The target is a PaaI family thioesterase from Novosphingobium.

Target sequence: MTAHPSLPLLEEHLEAPMSRLLGLRLVHVTTGEVTLQADPQAMFRNRQGVMHGGYIATLLDCACGFAGCTMVPDGAFSLTAELKVAYLRKIEMGSAPLTLVGRVQKAGRQLLFTEGAIRDAAGRDLATATSTLLVQSGGDRR

Starting minibinder sequence: SLEVRARYVKDKNGKDKFEVFDPESDSEGANDSVKTIRELLKVAEKMAKEEGVDPKDVSVRIR

In silico complex, binder last:
Amino acid sequence: MTAHPSLPLLEEHLEAPMSRLLGLRLVHVTTGEVTLQADPQAMFRNRQGVMHGGYIATLLDCACGFAGCTMVPDGAFSLTAELKVAYLRKIEMGSAPLTLVGRVQKAGRQLLFTEGAIRDAAGRDLATATSTLLVQSGGDRR
Amino acid sequence: SLEVRARYVKDKNGKDKFEVFDPESDSEGANDSVKTIRELLKVAEKMAKEEGVDPKDVSVRIR
Repeated sequence: MTAHPSLPLLEEHLEAPMSRLLGLRLVHVTTGEVTLQADPQAMFRNRQGVMHGGYIATLLDCACGFAGCTMVPDGAFSLTAELKVAYLRKIEMGSAPLTLVGRVQKAGRQLLFTEGAIRDAAGRDLATATSTLLVQSGGDRR
Repeated sequence: SLEVRARYVKDKNGKDKFEVFDPESDSEGANDSVKTIRELLKVAEKMAKEEGVDPKDVSVRIR
């Protein structure tokens, strides 16, 4: 099956392969902000039994990206230009899902400045991110 | 502000989509069925306008 040229739309769709791999589920959304959940998966543990930093970064990139997609114009999409992650607390296998929050801090014509957080059930930040997204129109893909 | 409720349902191909509820009903009178977050917000914004609420003050919660 050939991928459509509008691949960034897959990040807006929770059936997208990356979203399915990560087990992302939408909980709440408003313009500029999304809340998602994901269960930690054993396959993403590192040798110390905690969640791999790259997995955590991917969750945060998705949260920021979904928040961004709520603010791009119809027919436009966004691409991550920068992602900076702070790993604040170990994330271990557990029964409670992770809460992922993405929020647009500032929406410009060509750039979205976003932030993301992964939180536990008590609302404590386990990891946070800032991310800059490039807004692309459907006709700017060269 | 207005909080619209929605739930995951399966389409005929077994893929997830969102079923959006009328603000006056939890399980009946679903207004629309949509596949993306952007579409979900658009439906909620339309409901906000019908309820006299500024579309920027709407949110959607998934059950």

All structures and binding effects here come from computation, not measurement.

Does changing the binder's tyrosine 8 to leucine and arginine 61 to isoleucine make it worse at binding?

Prediction: Yes, it is worse. Leu8 still touches target Leu14 but loses Arg25 and, having no hydroxyl, the hydrogen bond to Leu26's backbone. Ile61 only grazes target His28, where arginine packed. The starting design remains the baseline, which changes only when a candidate beats it.

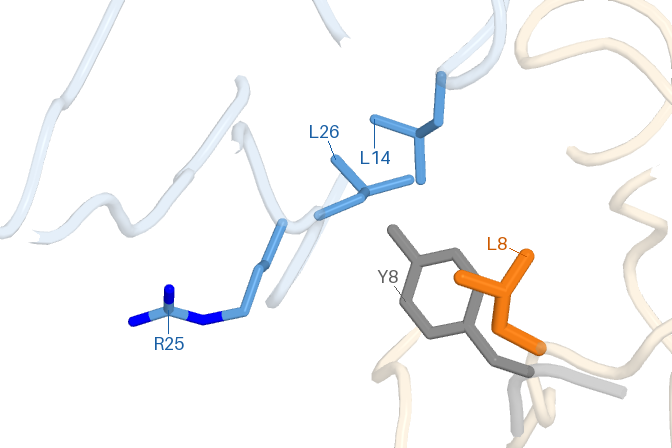
Tyrosine 8 to leucine, with the old side chain gray, the new one orange, and target Leu14, Arg25 and Leu26 blue. Each close-up shows one of several predicted models, with close polar atoms joined by dashes; the text counts only contacts that most of the models share.

Does swapping binder lysine 15 to arginine and leucine 41 to isoleucine hold the target more firmly than the baseline does?

Prediction: No, less firmly. Arg15 keeps its contact with target Glu15 but sits near the like-charged Arg20. Ile41, branched closer to the backbone, trades target Thr31 and Thr70 for Val29, and binder Arg38 loses its salt bridge to target Asp74.

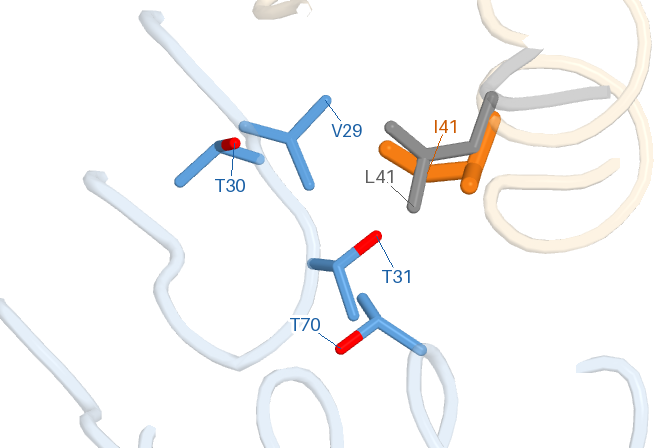
Leucine 41 to isoleucine, with target Val29, Thr30, Thr31 and Thr70.

Gain, loss or no change from binder leucine 40 to tyrosine and serine 59 to leucine?

Prediction: A large loss. No reliable complex emerges to explain it. Leucine cannot make Ser59's hydrogen bond to target His28, and tyrosine may be too bulky where Leu40 brushed target Leu26 and Val29.

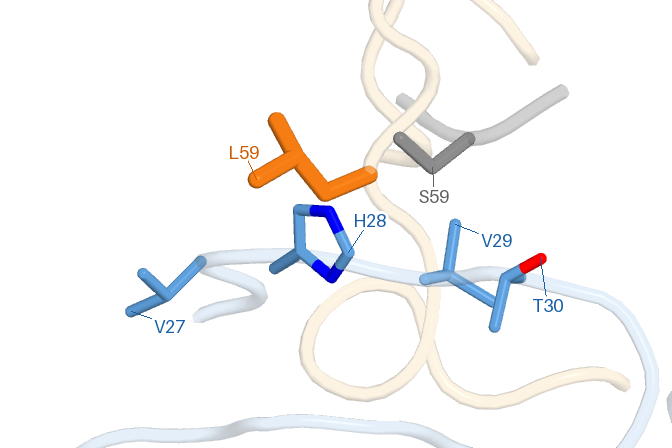
Serine 59 to leucine, overlaid on the baseline pose beside target His28 and Thr30.

Should binder lysine 15 to glutamate with phenylalanine 18 to tyrosine be avoided?

Prediction: Yes, binding drops sharply. The binder's placement is uncertain, but the old contacts suggest two problems: a negative charge facing target Glu15, and a polar hydroxyl on the ring that lay against target Leu26.

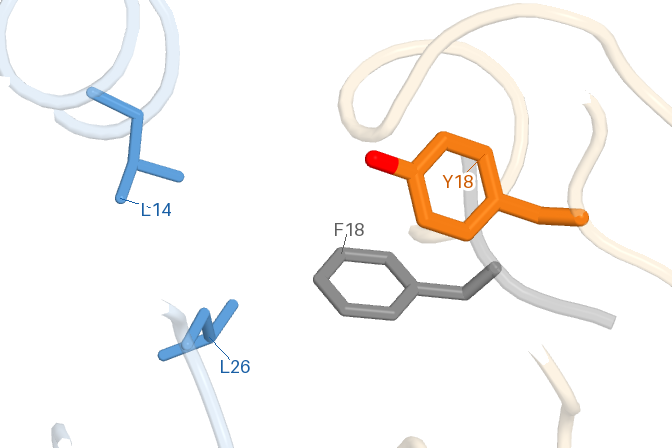
Phenylalanine 18 to tyrosine, with target Leu14 and Leu26.

What is the impact on binding of binder tyrosine 8 to tryptophan and lysine 35 to tyrosine?

Prediction: Negative, most likely. Neither new ring settles against the target. Lys35 hardly reached target His13, whereas Tyr8 engaged target Leu14, Arg25 and Leu26's backbone, so position 8 gives up more contact, though neither swap is tested alone.

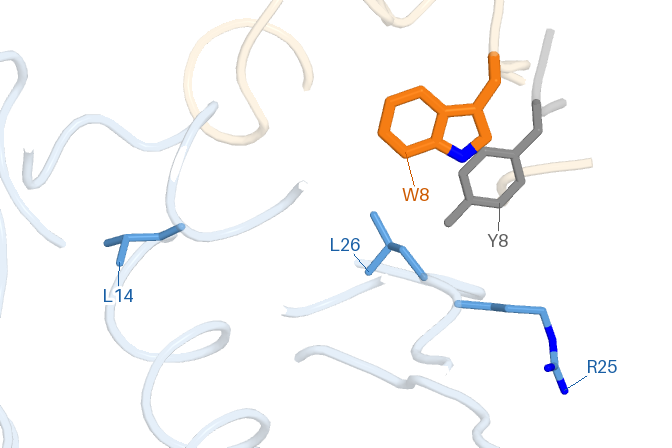
Tyrosine 8 to tryptophan, with target Leu14, Arg25 and Leu26.

What's the verdict on binder arginine 61 to tyrosine and isoleucine 62 to tyrosine?

Prediction: Unfavorable, with much weaker binding. In the baseline, Arg61 rests on target His28, while Ile62 touches target Leu26 and pairs backbones with Val27. The rings may crowd this strand pairing, but no dependable pose confirms it.

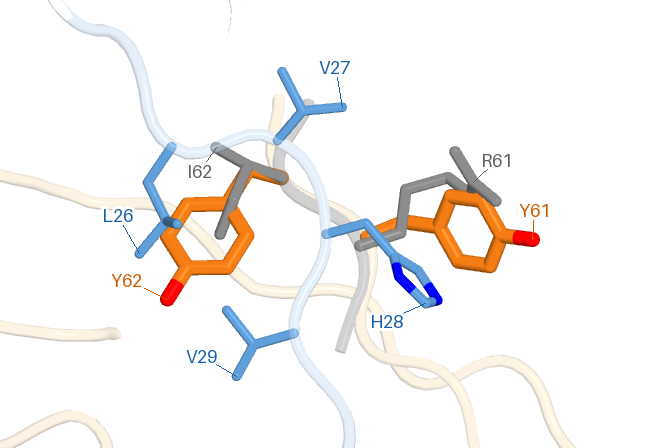
Arginine 61 to tyrosine and isoleucine 62 to tyrosine, with target Leu26 through Val29.

Is the candidate with lysine 15 to arginine and arginine 38 to tyrosine a worse binder than the baseline?

Prediction: Yes, far worse. Tyr38 lies against target Met71, Val72 and Pro73 but has no charge to pair with Asp74. Binder Lys42 also loses its bridge to that aspartate, and the acidic binder Glu39 ends up near it. Arg15 only skims target Glu12.

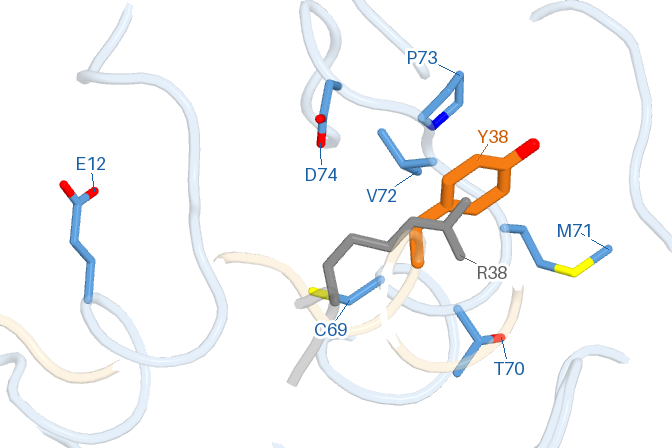
Arginine 38 to tyrosine, with target Met71, Val72, Pro73 and Asp74.

Would binder lysine 15 to glutamine and lysine 42 to isoleucine leave the target more firmly bound?

Prediction: No, far less firmly. Gln15 lets go of target Glu15, and uncharged Ile42 forfeits the salt bridge to target Asp74. The binder shifts, breaking hydrogen bonds from its Tyr8 and Asp16 to target Leu26 and Glu15, respectively.

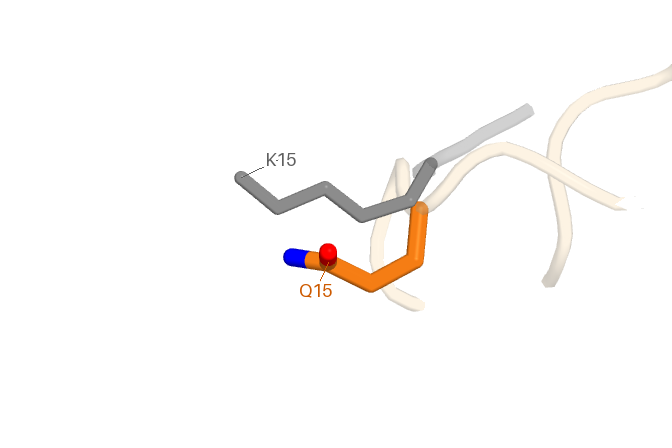
Lysine 15 to glutamine, with the baseline binder overlaid on the candidate's pose.

Gain, loss or no change from binder tyrosine 8 to tryptophan and leucine 41 to threonine?

Prediction: A large loss, with no well-defined complex. Trp8 already failed to hold a contact in an earlier candidate. Threonine, shorter and more polar than leucine, probably underfills the space beside target Thr30, Thr31 and Thr70.

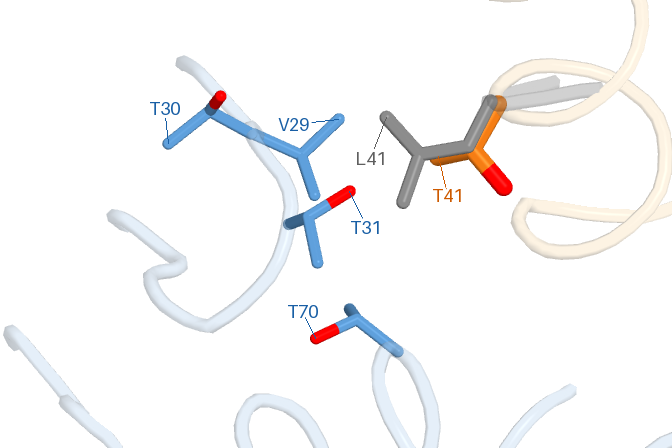
Leucine 41 to threonine, overlaid on the baseline pose beside target Thr30, Thr31 and Thr70.

Should binder phenylalanine 18 to aspartate with arginine 61 to phenylalanine be avoided?

Prediction: Yes, binding drops steeply. Without a trustworthy pose, the reasons are inferred: Asp18 would put a charge against the target's nonpolar Leu26, and Phe61 replaces a flexible chain on target His28 with a rigid ring.

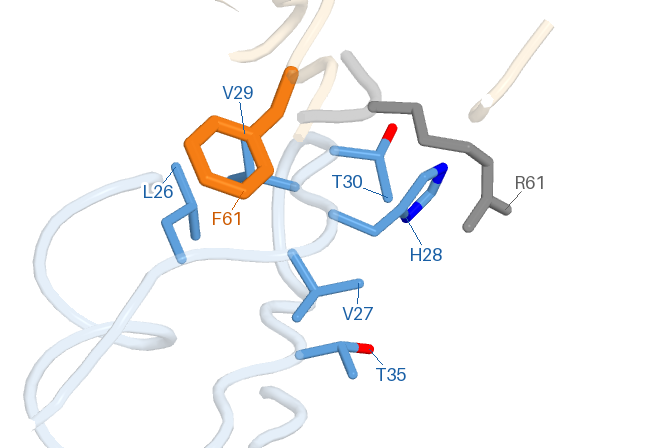
Arginine 61 to phenylalanine, overlaid on the baseline pose beside target Val27 and His28.

How would you describe the impact of binder glutamate 3 to glutamine and isoleucine 62 to phenylalanine?

Prediction: Strongly negative, most likely. Gln3 stays marginal to target His28, and Phe62 keeps the old contacts while adding target Val29. Elsewhere, however, binder Tyr8 and Asp16 lose their hydrogen bonds to the target. The larger ring may fit locally at the expense of the wider interface.

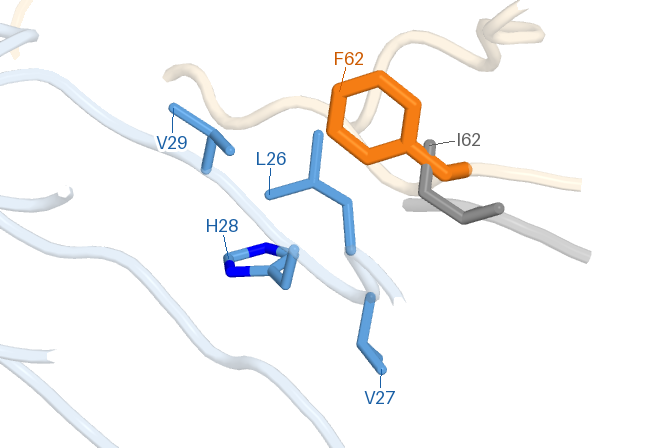
Isoleucine 62 to phenylalanine, with target Leu26, Val27 and Val29.

What's the verdict on binder lysine 15 to alanine and leucine 41 to tyrosine?

Prediction: Unfavorable, with far weaker binding and no clear docking position. Alanine removes most of the chain that touched target Glu15, while tyrosine may overfill Leu41's site by target Thr30, Thr31 and Thr70.

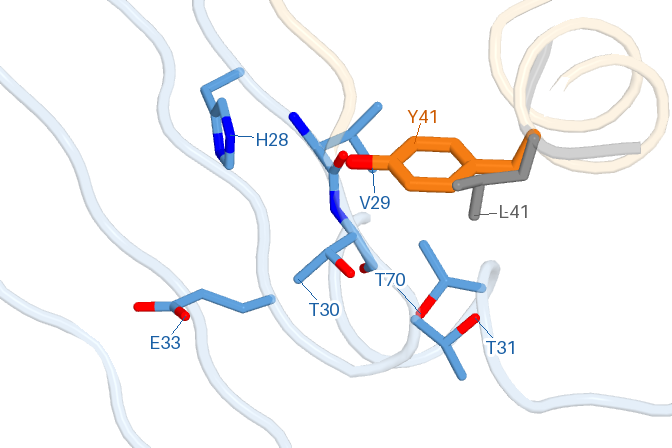
Leucine 41 to tyrosine, overlaid on the baseline pose beside target Thr30, Thr31 and Thr70.

Is the candidate with isoleucine 37 to serine and serine 59 to leucine worse at binding than the baseline?

Prediction: Yes, much worse, and its placement is unresolved. Small, polar serine is unlikely to replace Ile37 on the target's hydrophobic patch of Leu26, Val29 and Phe66. Leu59 again removes the hydroxyl that bonded to target His28.

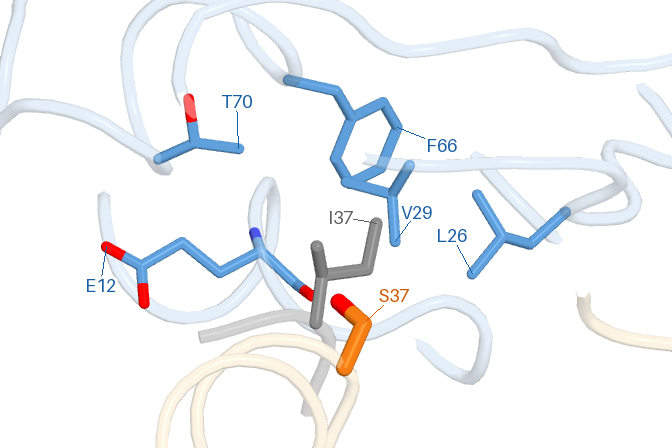
Isoleucine 37 to serine, overlaid on the baseline pose beside target Leu26, Val29 and Phe66.

Do binder lysine 15 to arginine and glutamate 45 to glutamine leave the target bound more firmly?

Prediction: Yes, more firmly. Glu45 scarcely reached target Thr31, but Gln45, whose amide can both donate and accept, hydrogen-bonds to it. Arg15 only brushes target Ser6, Leu7, Pro8 and Glu15, and binder Phe18 gains target Leu14. The new bond is a plausible cause, though the swaps are not separated. Both enter the baseline.

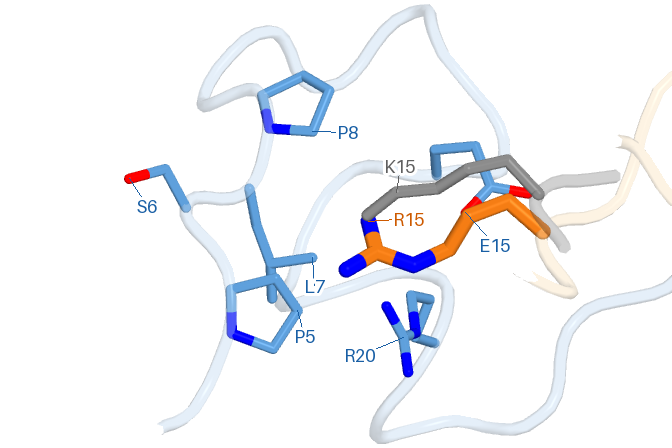
Lysine 15 to arginine, with target Ser6, Leu7, Pro8 and Glu15.

Gain, loss or no change from binder phenylalanine 18 to leucine and leucine 40 to phenylalanine?

Prediction: A large loss, leaving no credible pose. Leucine may cover target Leu14 and Leu26 less well than Phe18 did, and a ring at position 40, previously on the fringe of the interface, evidently does not rescue it.

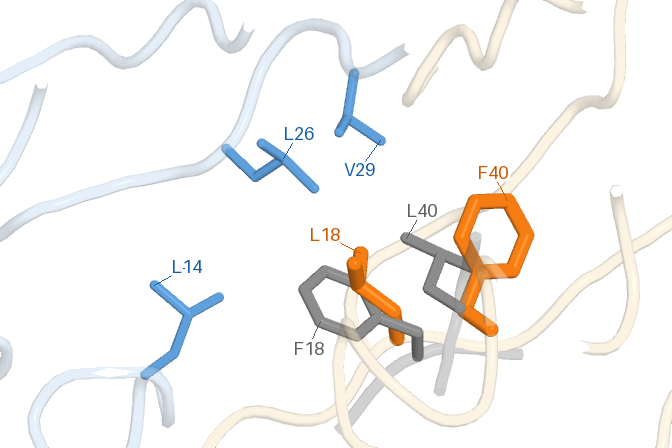
Phenylalanine 18 to leucine and leucine 40 to phenylalanine, overlaid on the baseline pose beside target Leu14, Leu26 and Val29.

Should binder arginine 38 to asparagine with valine 60 to methionine be avoided?

Prediction: Yes, binding falls greatly. In this baseline, Arg38 forms salt bridges with target Glu12 and Asp74 and hydrogen-bonds to the Pro73 and Ala76 backbones. Short, neutral Asn38 merely touches target Glu11. Met60 still pairs with target Val29, but the binder moves and its Phe18 leaves target Leu14 and Leu26.

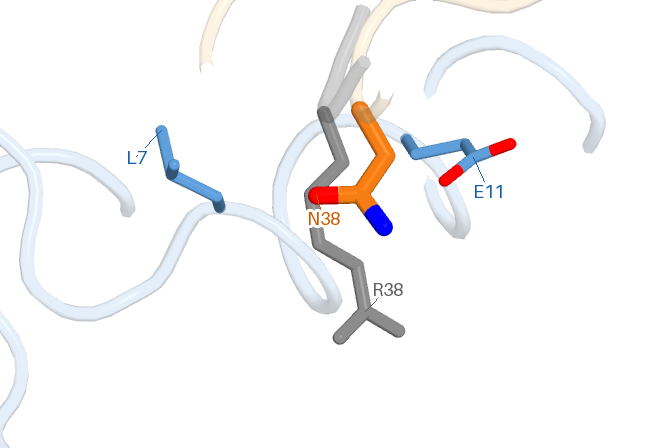
Arginine 38 to asparagine near target Leu7 and Glu11, with the baseline binder overlaid on the candidate's pose.

What is the impact of binder arginine 15 to lysine and isoleucine 62 to serine?

Prediction: Negative, most likely. Lys15 returns to target Glu15. Ser62 keeps the pairing with target Val27 but exchanges packing against Leu26 for a hydrogen bond to its backbone, which binder Tyr8 now loses. A polar contact may be a poor substitute for nonpolar packing here.

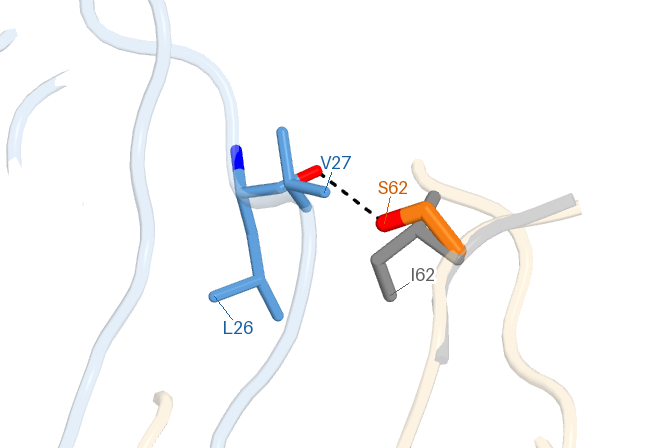
Isoleucine 62 to serine, with target Leu26 and Val27.

What's the verdict on binder arginine 38 to tyrosine and serine 59 to histidine?

Prediction: Unfavorable, with much weaker binding. The complex cannot be modelled reliably, but Tyr38 again removes the charge facing target Asp74, and histidine may be too large for Ser59's place against target His28.

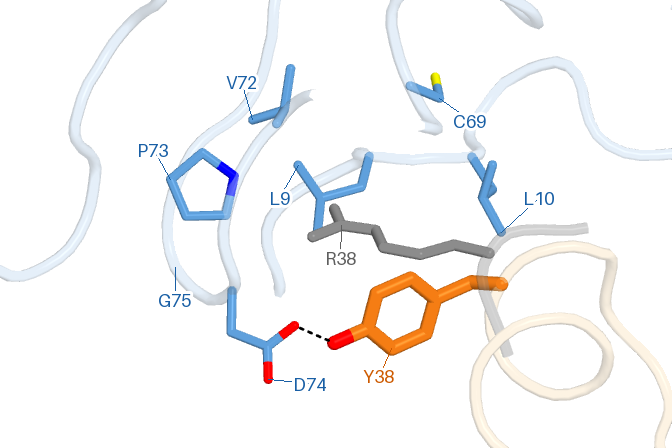
Arginine 38 to tyrosine, with target Val72, Pro73 and Asp74.

Is the candidate with valine 58 to alanine and isoleucine 62 to valine a worse binder than the baseline?

Prediction: No, it is better. Ala58 keeps the hydrogen bond to target Thr30, which uses the binder's backbone. Val62, still branched and nonpolar, retains target Leu26 and Val27, and binder Leu41 gains target Val29. Smaller side chains may allow closer seating, though such similar contacts hardly explain the gain. Both swaps are kept.

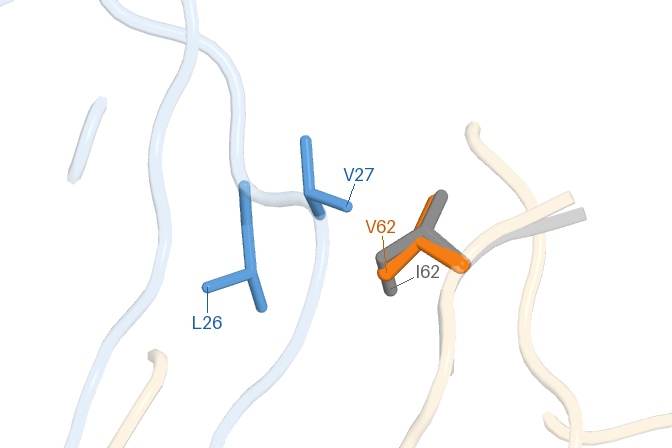
Isoleucine 62 to valine, with target Leu26 and Val27.

The best design carries lysine 15 to arginine, glutamate 45 to glutamine, valine 58 to alanine and isoleucine 62 to valine. It is predicted to bind far better than the start, with a confidently modelled interface.

Final sequence: SLEVRARYVKDKNGRDKFEVFDPESDSEGANDSVKTIRELLKVAQKMAKEEGVDPKDASVRVR

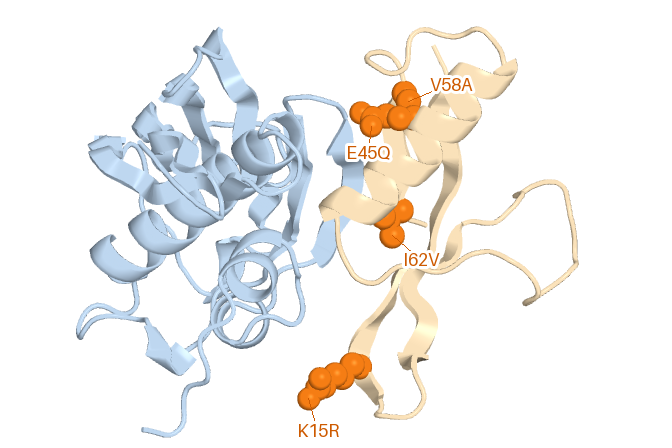
The final complex, with the target pale blue, the binder pale orange and side chains that differ from the start as orange spheres.

The predictions favor a binder strand, residues 58 to 62, paired along target Val27 to Thr30. It carries small Ala58, Ser59 and Arg61 against target His28, and compact, nonpolar Val60 and Val62. Binder Phe18, Ile37 and Leu41 supply hydrophobic cover for target Leu14, Leu26, Val29, Phe66 and Thr70. Around them, the predictions favor positive Arg38 and Lys42 facing target Asp74, and hydrogen bonds from binder Tyr8 to target Leu26's backbone, binder Asp16's backbone to target Glu15, and binder Gln45 to target Thr31.

Because the swaps come in pairs, preferences at single positions remain inferences. Still, the predictions argue against removing the binder's charges at 38 or 42, replacing its Tyr8, Phe18 or Leu41, putting serine at 37 or 62, or adding bulk at 40, 59 or 62.